# Designing a minibinder against an ImmA/IrrE family metallo-endopeptidase

The target was an ImmA/IrrE family metallo-endopeptidase from *Scatolibacter rhodanostii*, possibly a single domain of the full protein.

Target sequence: MVELNTIFADMEAEKVSLFPYEVGEEKSVTLEMNNQYAIFLDTFRVKTVTETKWILAHELGHCATGCTHKVSSSLDLVEKHEYKANRWAIERYIPFEKLSVAIQEGYAEKWQLAEYFDMPESFIEKALNYYFVTKQRKLA

Starting minibinder, 65 residues: SIAVKLEIASEVLSDEQPLSKLRLDFLKKMFKLIYKDIEESGEYEFLPTYDRLYKKYEEKVKEAQ

Backbone model:
């Protein structure tokens, strides 16, 4: 299970600021100023604690990889930045060893793994595709 | 919703260790947003939970001094 306070501790380690706010176009935004990152979380749009954990993990991935989107960024660059941010978050919060243990313990379906990690199924799907399709890892 | 924001605050407050400045600053802003939402919606059934969690937050502020 991924705990919300683990993600907060990681934000502290990355020297990231976190600002809750209401009334935005996106569920979250990450900005860089003076070599510091700030995450803005739209508390009106998030529907669950589980979704909040995923959103924060993803935005922290942008901070940790230095891949923030600019207004002028191309679609190809945006896709590359999203891949790097997601890779960081996957490797940090769904490490392959823990994923392998969960599958070997019988949590083989996406919904079962989502409950095991307490993360959205969409994030689990990204992790499975990253490890087994992109990286072609194999269970021990 | 007010219930989700209170749940997030409760999860952050559940750490047994003293809270960092980042978490305390986040909670301070969250409680302001939650109280505003309660006042504007009239959903006063959330006030007892708000008051209980706000007291925990105040204890964490003192612990961090």
């Amino acid at each position: 299970m991924v705990e919300l306070n683990t993600i907060f501790a990681d934000m502290e380690a990355e020297k990231v600021s976190l600002f809750p706010y209401e009334v935005g176009e996106e569920k979250s935004v990450t900005l860089e100023m003076n070599n510091q990152y700030a995450i803005f979380l739209d508390t009106f749009r998030v529907k669950t604690v589980t979704e909040t954990k995923w959103i924060l993990a993803h935005e922290l991935g942008h901070c940790a990889t230095g891949c923030t989107h600019k207004v002028s960024s191309s679609l190809d660059l945006v896709e590359k930045h999203e891949y790097k941010a997601n890779r960081w978050a996957i490797e940090r919060y769904i490490p392959f060893e823990k994923l392998s243990v969960a599958i070997q313990e019988g949590y083989a379906e996406k919904w079962q793994l989502a409950e095991y990690f307490d993360m959205p199924e969409s994030f689990i799907e990204k992790a499975l595709n990253y490890y087994f399709v992109t990286k072609q890892r194999k269970l021990a | 919703s007010i219930a989700v924001k209170l749940e997030i605050a409760s999860e952050v407050l559940s750490d047994e260790q003293p809270l960092s400045k980042l978490r305390l600053d986040f909670l301070k802003k969250m409680f302001k947003l939650i109280y505003k939402d309660i006042e504007e919606s009239g959903e006063y059934e959330f006030l007892p939970t708000y008051d209980r969690l706000y007291k925990k937050y105040e204890e964490k502020v003192k612990e961090a001094q």

The site on the target spanned a helical face (Asn5, Phe8, Met11, Glu12), a strand (Ser17 to Pro20), and a loop running into another helix (Thr43 to Thr52). The binder's first helix lay mainly against the last of these, while its second covered the helical face and the strand.

All structures and binding changes here were computed from predicted interfaces, not measured. Each design was built on, and compared with, the best so far, called the incumbent.

## Both binder helices and their connecting loop

The V4L/K21Q/K29L/L33I variant, modelled with the target, appeared to be a stronger binder. Binder Leu4 kept valine's contacts with target Lys47 and Thr48 and also reached Val46 and Val49, suggesting that a longer hydrophobic side chain suited this patch. Binder Leu29 and Ile33 rested on target Pro20, giving up Phe19 and Glu22 respectively, and Gln21 made no lasting contact. Binder Asp37 also no longer sat beside the like charge of target Glu22. No change could be credited alone, and all were carried forward.

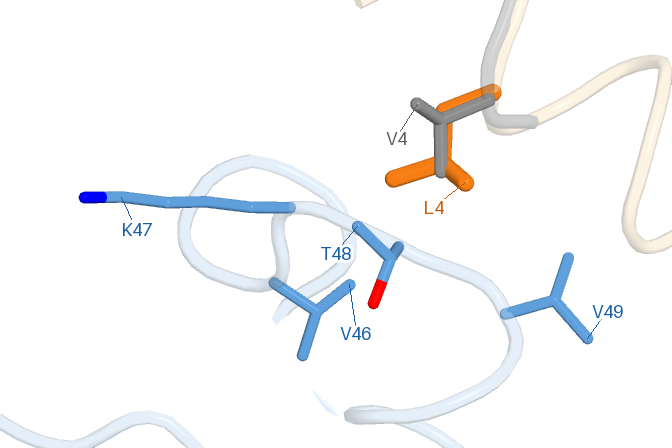
V4L beside target Val46, Lys47, Thr48 and Val49, with the old side chain gray, the new one orange and target residues blue. Here and below, any dashes link polar atoms that lie close in one sampled model; the text goes by what most predictions agree on, which may be fewer bonds.

With L4M/R23M/L29I/D37N included, the binder was predicted to fall far below the incumbent. No reliable pose emerged. Methionine could not reproduce binder Arg23's hydrogen bond to target Asn5 or its salt bridge to Glu12, which was one possible cause among several.

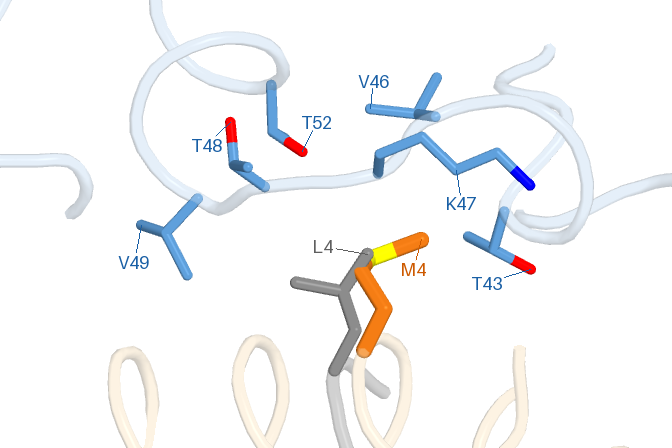
L4M with target Thr43, Val46 to Val49 and Thr52.

Predicted affinity dropped sharply following E11I/S20Y/R23I, and the binder could not be placed with confidence. Binder Ser20 and Arg23 had made polar contacts with target Glu12 and Asn5, so bulkier or nonpolar replacements may have left those groups without partners.

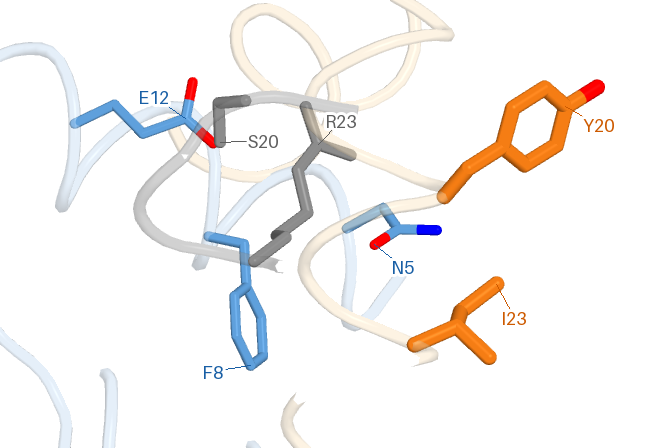
R23I and S20Y overlaid on the incumbent's pose, with target Asn5, Phe8 and Glu12.

## The first helix and its neighbours

In the K5T variant, predicted recognition of the target was much poorer. Binder Lys5 had lain against target Thr43 and Phe44, which threonine only grazed. This lone change suggested that lysine's long aliphatic stem was needed to reach the loop.

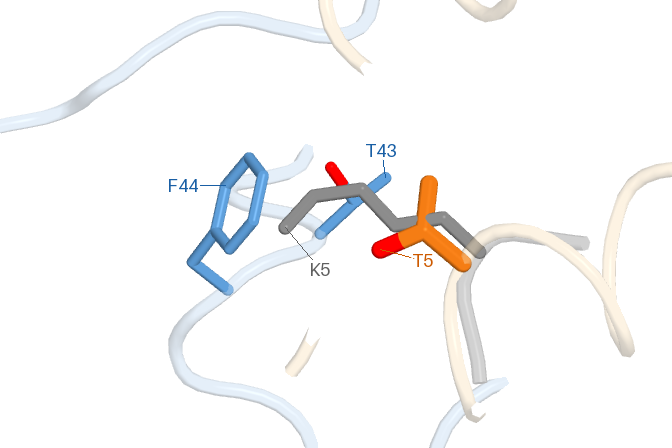
K5T beside target Thr43 and Phe44.

L4D/V12I/D15Q/E59K was predicted to weaken binding greatly. The model found no dependable pose. Aspartate at binder position 4 would have put a charge against target Val46 and Val49, a plausible penalty, although the other changes were not separated from it.

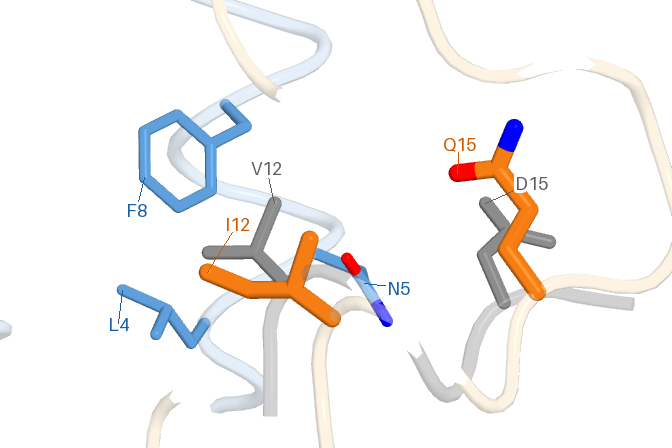
V12I and D15Q near target Leu4, Asn5 and Phe8.

The modelled L4Y/K5A/E7F/F26L variant seemed a far weaker binder. Its placement was uncertain. Alanine removed the reach of binder Lys5, leucine replaced the ring that had covered target Phe8, Leu18 and Pro20, and the new aromatics may have crowded target Val49.

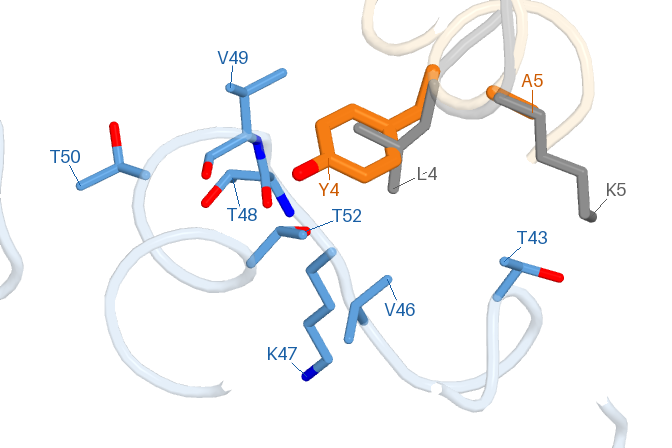
L4Y and K5A overlaid on the incumbent's pose, with target Thr43, Val46 to Thr50 and Thr52.

Carrying E7T/I8V/V12L, the binder was expected to underperform the incumbent. Binder Thr7 still met target Val49, but the shorter Val8 lost isoleucine's faint contact with Thr52. Binder Leu12 touched target Leu4 and Phe8 but lacked the backbone hydrogen bond to Asn5, and binder Lys5 left target Phe44. The helix may have seated less snugly.

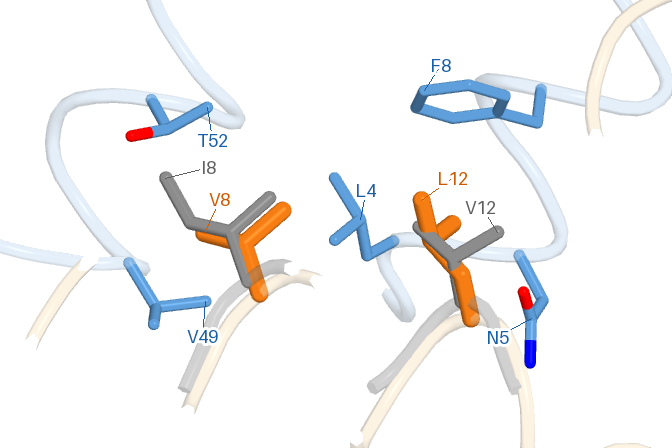
V12L and I8V with target Leu4, Asn5, Phe8, Val49 and Thr52.

## The second helix and the target's helical face

Computed affinity decreased steeply after E7L/S14Q/F26Y. No trustworthy complex formed. Tyrosine would have brought a hydroxyl into the nonpolar patch of target Phe8, Leu18 and Pro20, perhaps with no partner, though the changes to the binder's first helix could also have contributed.

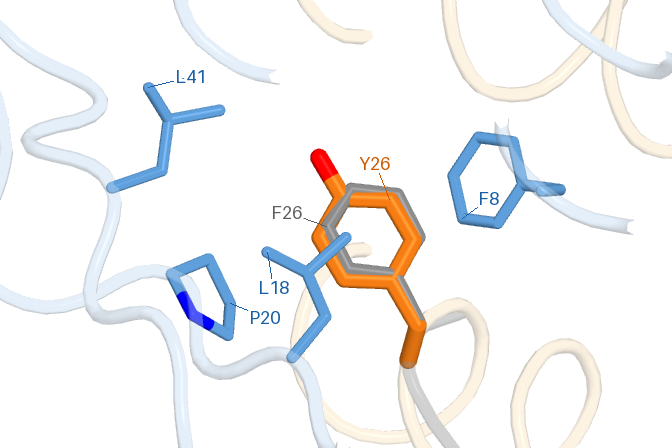
F26Y among target Phe8, Leu18, Pro20 and Leu41.

In the D15S/S20A/R23Q/D37W variant, modelled recognition was far poorer. Binder Gln23 kept the contacts with target Asn5 and Phe8, Trp37 still lay on Phe44, and Ser15 remained marginal. However, binder Ala20 lost the hydrogen bond to target Glu12 just as position 23 lost its salt bridge, possibly leaving that carboxylate unsatisfied.

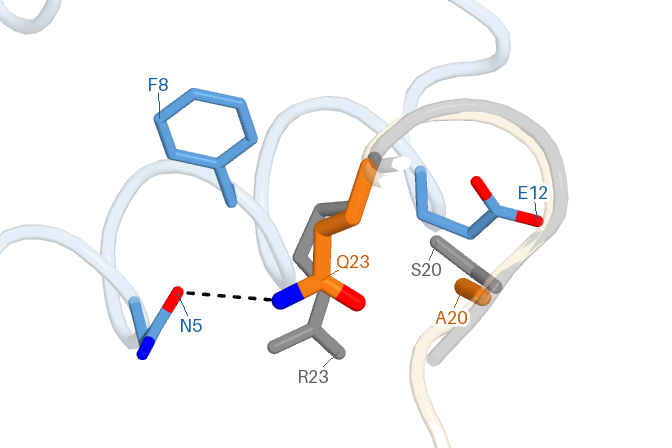
R23Q and S20A facing target Asn5, Phe8 and Glu12.

L22V/L29V/I33F/D37L was predicted to weaken binding severely, and no pose was convincing. Binder Leu22 had spanned target Phe8, Met11 and Glu12, and Leu29 had met Pro20. Valines have less reach and favor helices less, either of which might have mattered.

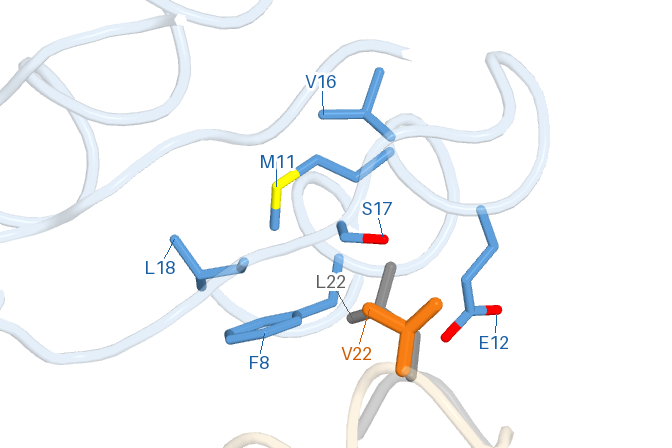
L22V with target Phe8, Met11, Glu12 and Val16 to Leu18.

The K5E/E11K/R23Q/F26I variant, as modelled, looked a much weaker binder. It could not be docked reliably. The set reversed the charge of binder Lys5, already sensitive to replacement, and removed the Phe26 ring, so the result said little about the other changes.

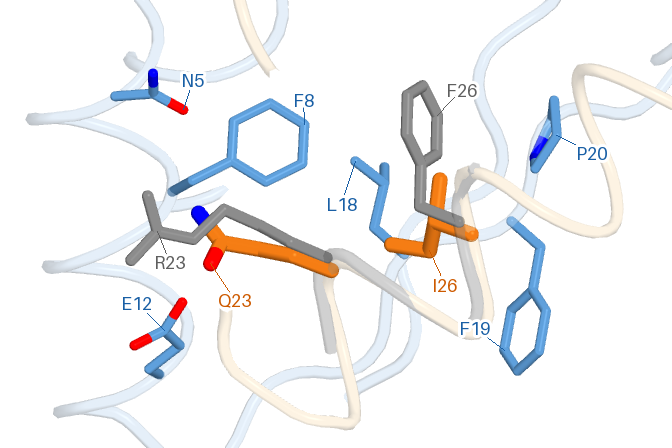
F26I and R23Q overlaid on the incumbent's pose, with target Asn5, Phe8, Glu12 and Leu18 to Pro20.

With S20R alone, the binder was predicted to trail the incumbent badly. Arginine formed a salt bridge with target Glu12 in place of serine's hydrogen bond, and binder Leu29 gained target Phe19. Yet binder Leu4 lost target Val46, Lys5 lost Phe44, and Val12 lost its backbone bond to Asn5. Accommodating the long side chain may have shifted the first helix, at a cost the salt bridge did not repay.

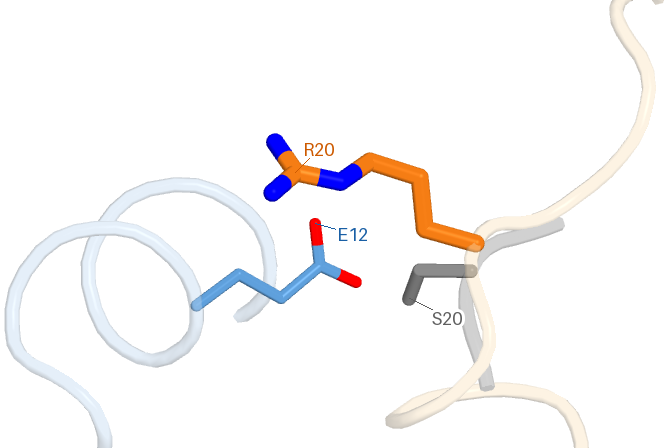
S20R beside target Glu12.

Predicted affinity fell steeply following F26R, with no credible pose remaining. This single change put a charged group against target Phe8, Leu18 and Pro20, a surface that presumably could not compensate for burying it.

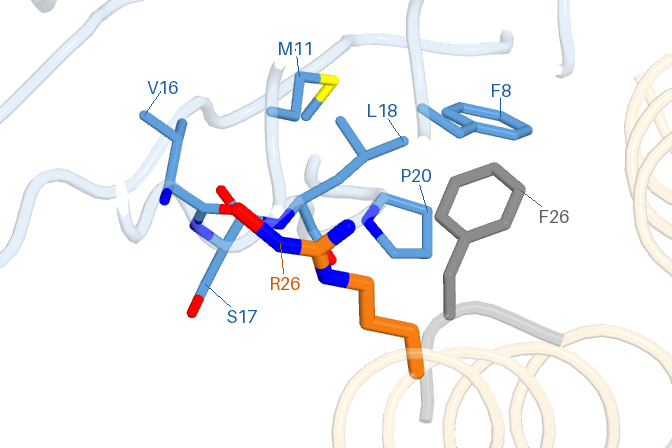
F26R with target Phe8, Met11, Val16 to Leu18 and Pro20.

## The interface from the target's loop to its strand

In the L4M/E11K/L22R/L29I variant, predicted recognition was about unchanged, and the incumbent stayed. Binder Met4 lost target Val49, while Lys11 picked up Val49 and Leu4 and kept the backbone bond to Asn5. Binder Arg22 left the helical face for target Lys15 and Ser17, hydrogen-bonding to the latter, and Ile29 added Phe19. Gains and losses seemingly cancelled. Since L4M and L29I were tolerated here, their earlier poor showing more likely reflected R23M, D37N or the combination.

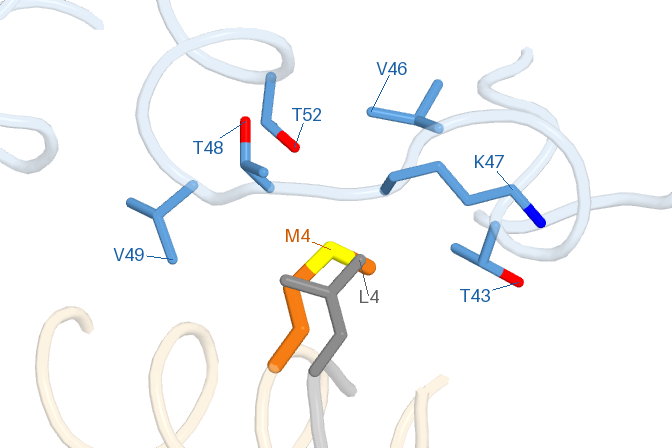
L4M against target Thr43, Val46 to Val49 and Thr52.

R23Q by itself was predicted to strengthen binding, and it joined the incumbent. Glutamine gave up the salt bridge to target Glu12 but kept the hydrogen bond to Asn5 and the packing on Phe8. Binder Glu11 gained contact with target Leu4, and binder Asp15 settled against target Asn5. The salt bridge thus seemed dispensable while Ser20 was present, and the earlier designs containing R23Q had probably suffered from their other changes.

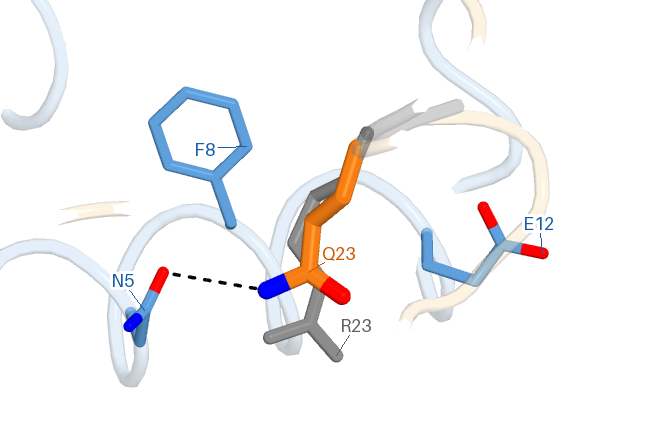
R23Q with target Asn5, Phe8 and Glu12.

The F26M variant, modelled with the target, appeared a far weaker binder and had no well-defined pose. Methionine is hydrophobic, so that property alone was apparently insufficient. Target Phe8, Leu18 and Pro20 seemed to require a flat, rigid, nonpolar ring, consistent with every replacement tried at binder position 26.

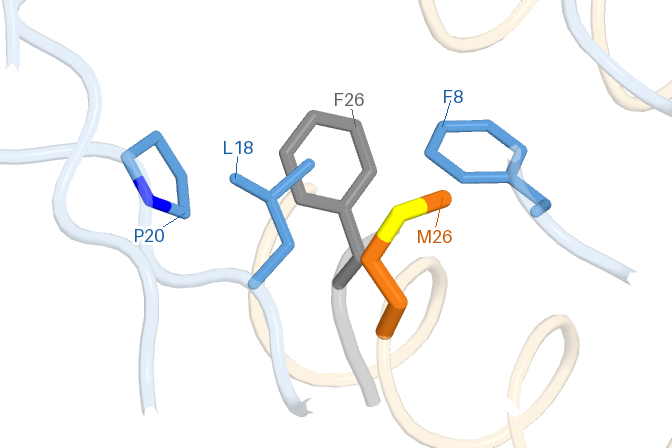
F26M among target Phe8, Leu18 and Pro20.

## The first helix and the region around target Val49

With S1E/L4K/E11Y/L29D included, the binder was expected to rank far below the incumbent. Its position could not be established. Charges replaced the binder leucines that had covered target Val46 to Val49 and Pro20, likely a poor trade, though neither change was isolated.

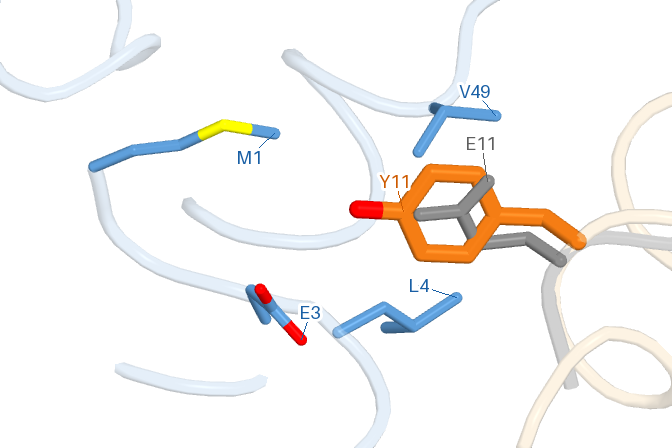
E11Y near target Met1, Glu3, Leu4 and Val49.

Computed affinity decreased greatly after I8Y/E11Q/S20A. Again the pose was unreliable. Binder Ile8 had only brushed target Leu4, Val49 and Thr52, but tyrosine may have overfilled that gap. Binder Ser20 was by now only lightly touching target Glu12, so the contacts did not clearly implicate its loss.

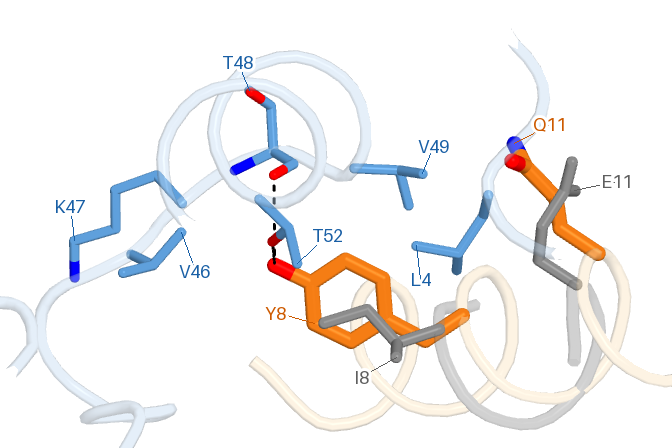
I8Y and E11Q with target Leu4, Val46 to Val49 and Thr52.

In the I8L/D15Q/D37E variant, predicted recognition was better, and all three changes were kept. Binder Leu8 packed properly against target Val49 and Thr52, while Gln15 and Glu37 loosened their contacts with target Asn5 and Phe44. Binder Lys5 gained a hydrogen bond to the backbone of target Thr43, and binder Ile33 reached target Phe44. Leucine's fit was an appealing explanation, but it was never tested alone.

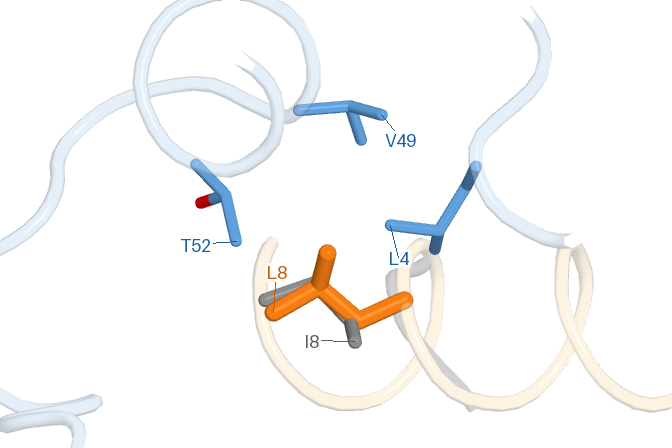
I8L beside target Leu4, Val49 and Thr52.

## The resulting design

The best design overall carried V4L/I8L/D15Q/K21Q/R23Q/K29L/L33I/D37E. It was predicted to bind far better than the start, with a confidently modelled interface.

Final sequence: SIALKLELASEVLSQEQPLSQLQLDFLKLMFKIIYKEIEESGEYEFLPTYDRLYKKYEEKVKEAQ

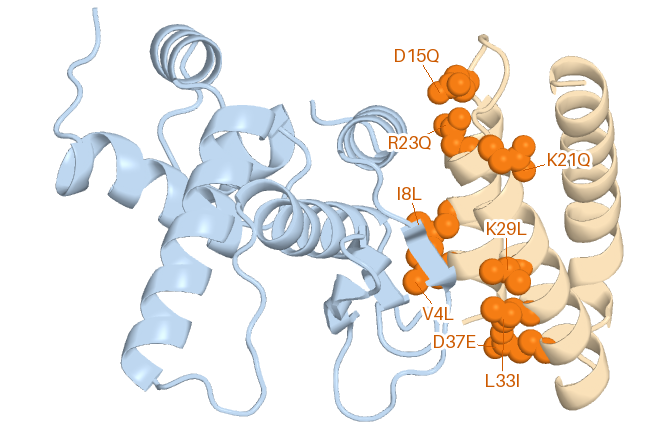
The whole final complex, with the target pale blue, the binder pale orange and side chains that differ from the start as orange spheres.

## What the target wants from a binder

The predictions favored a hydrophobic centre built on binder Phe26, lying against target Phe8, Leu18 and Pro20. Leu22, Leu29, Met30 and Ile33 surrounded it, although a design with arginine at 22 and isoleucine at 29 held level.

On the binder's first helix, they favored leucine at positions 4 and 8, facing target Val46 to Val49 and Thr52, and a long lysine at 5 to reach target Thr43 and Phe44. Support for the leucines came only from combined changes.

At the polar edge, the models preferred a small serine at binder position 20 for target Glu12, and a neutral glutamine at 23 that bonded to target Asn5 while covering Phe8. The backbone at binder positions 11 and 12 also bonded to target Asn5.

The clearest things to avoid were replacing Phe26, shortening Lys5, and putting arginine at 20 for the sake of a salt bridge. Less certainly, the predictions disfavored charges at 4 or 29, bulky aromatics at 4 or 8, and nonpolar residues at 23.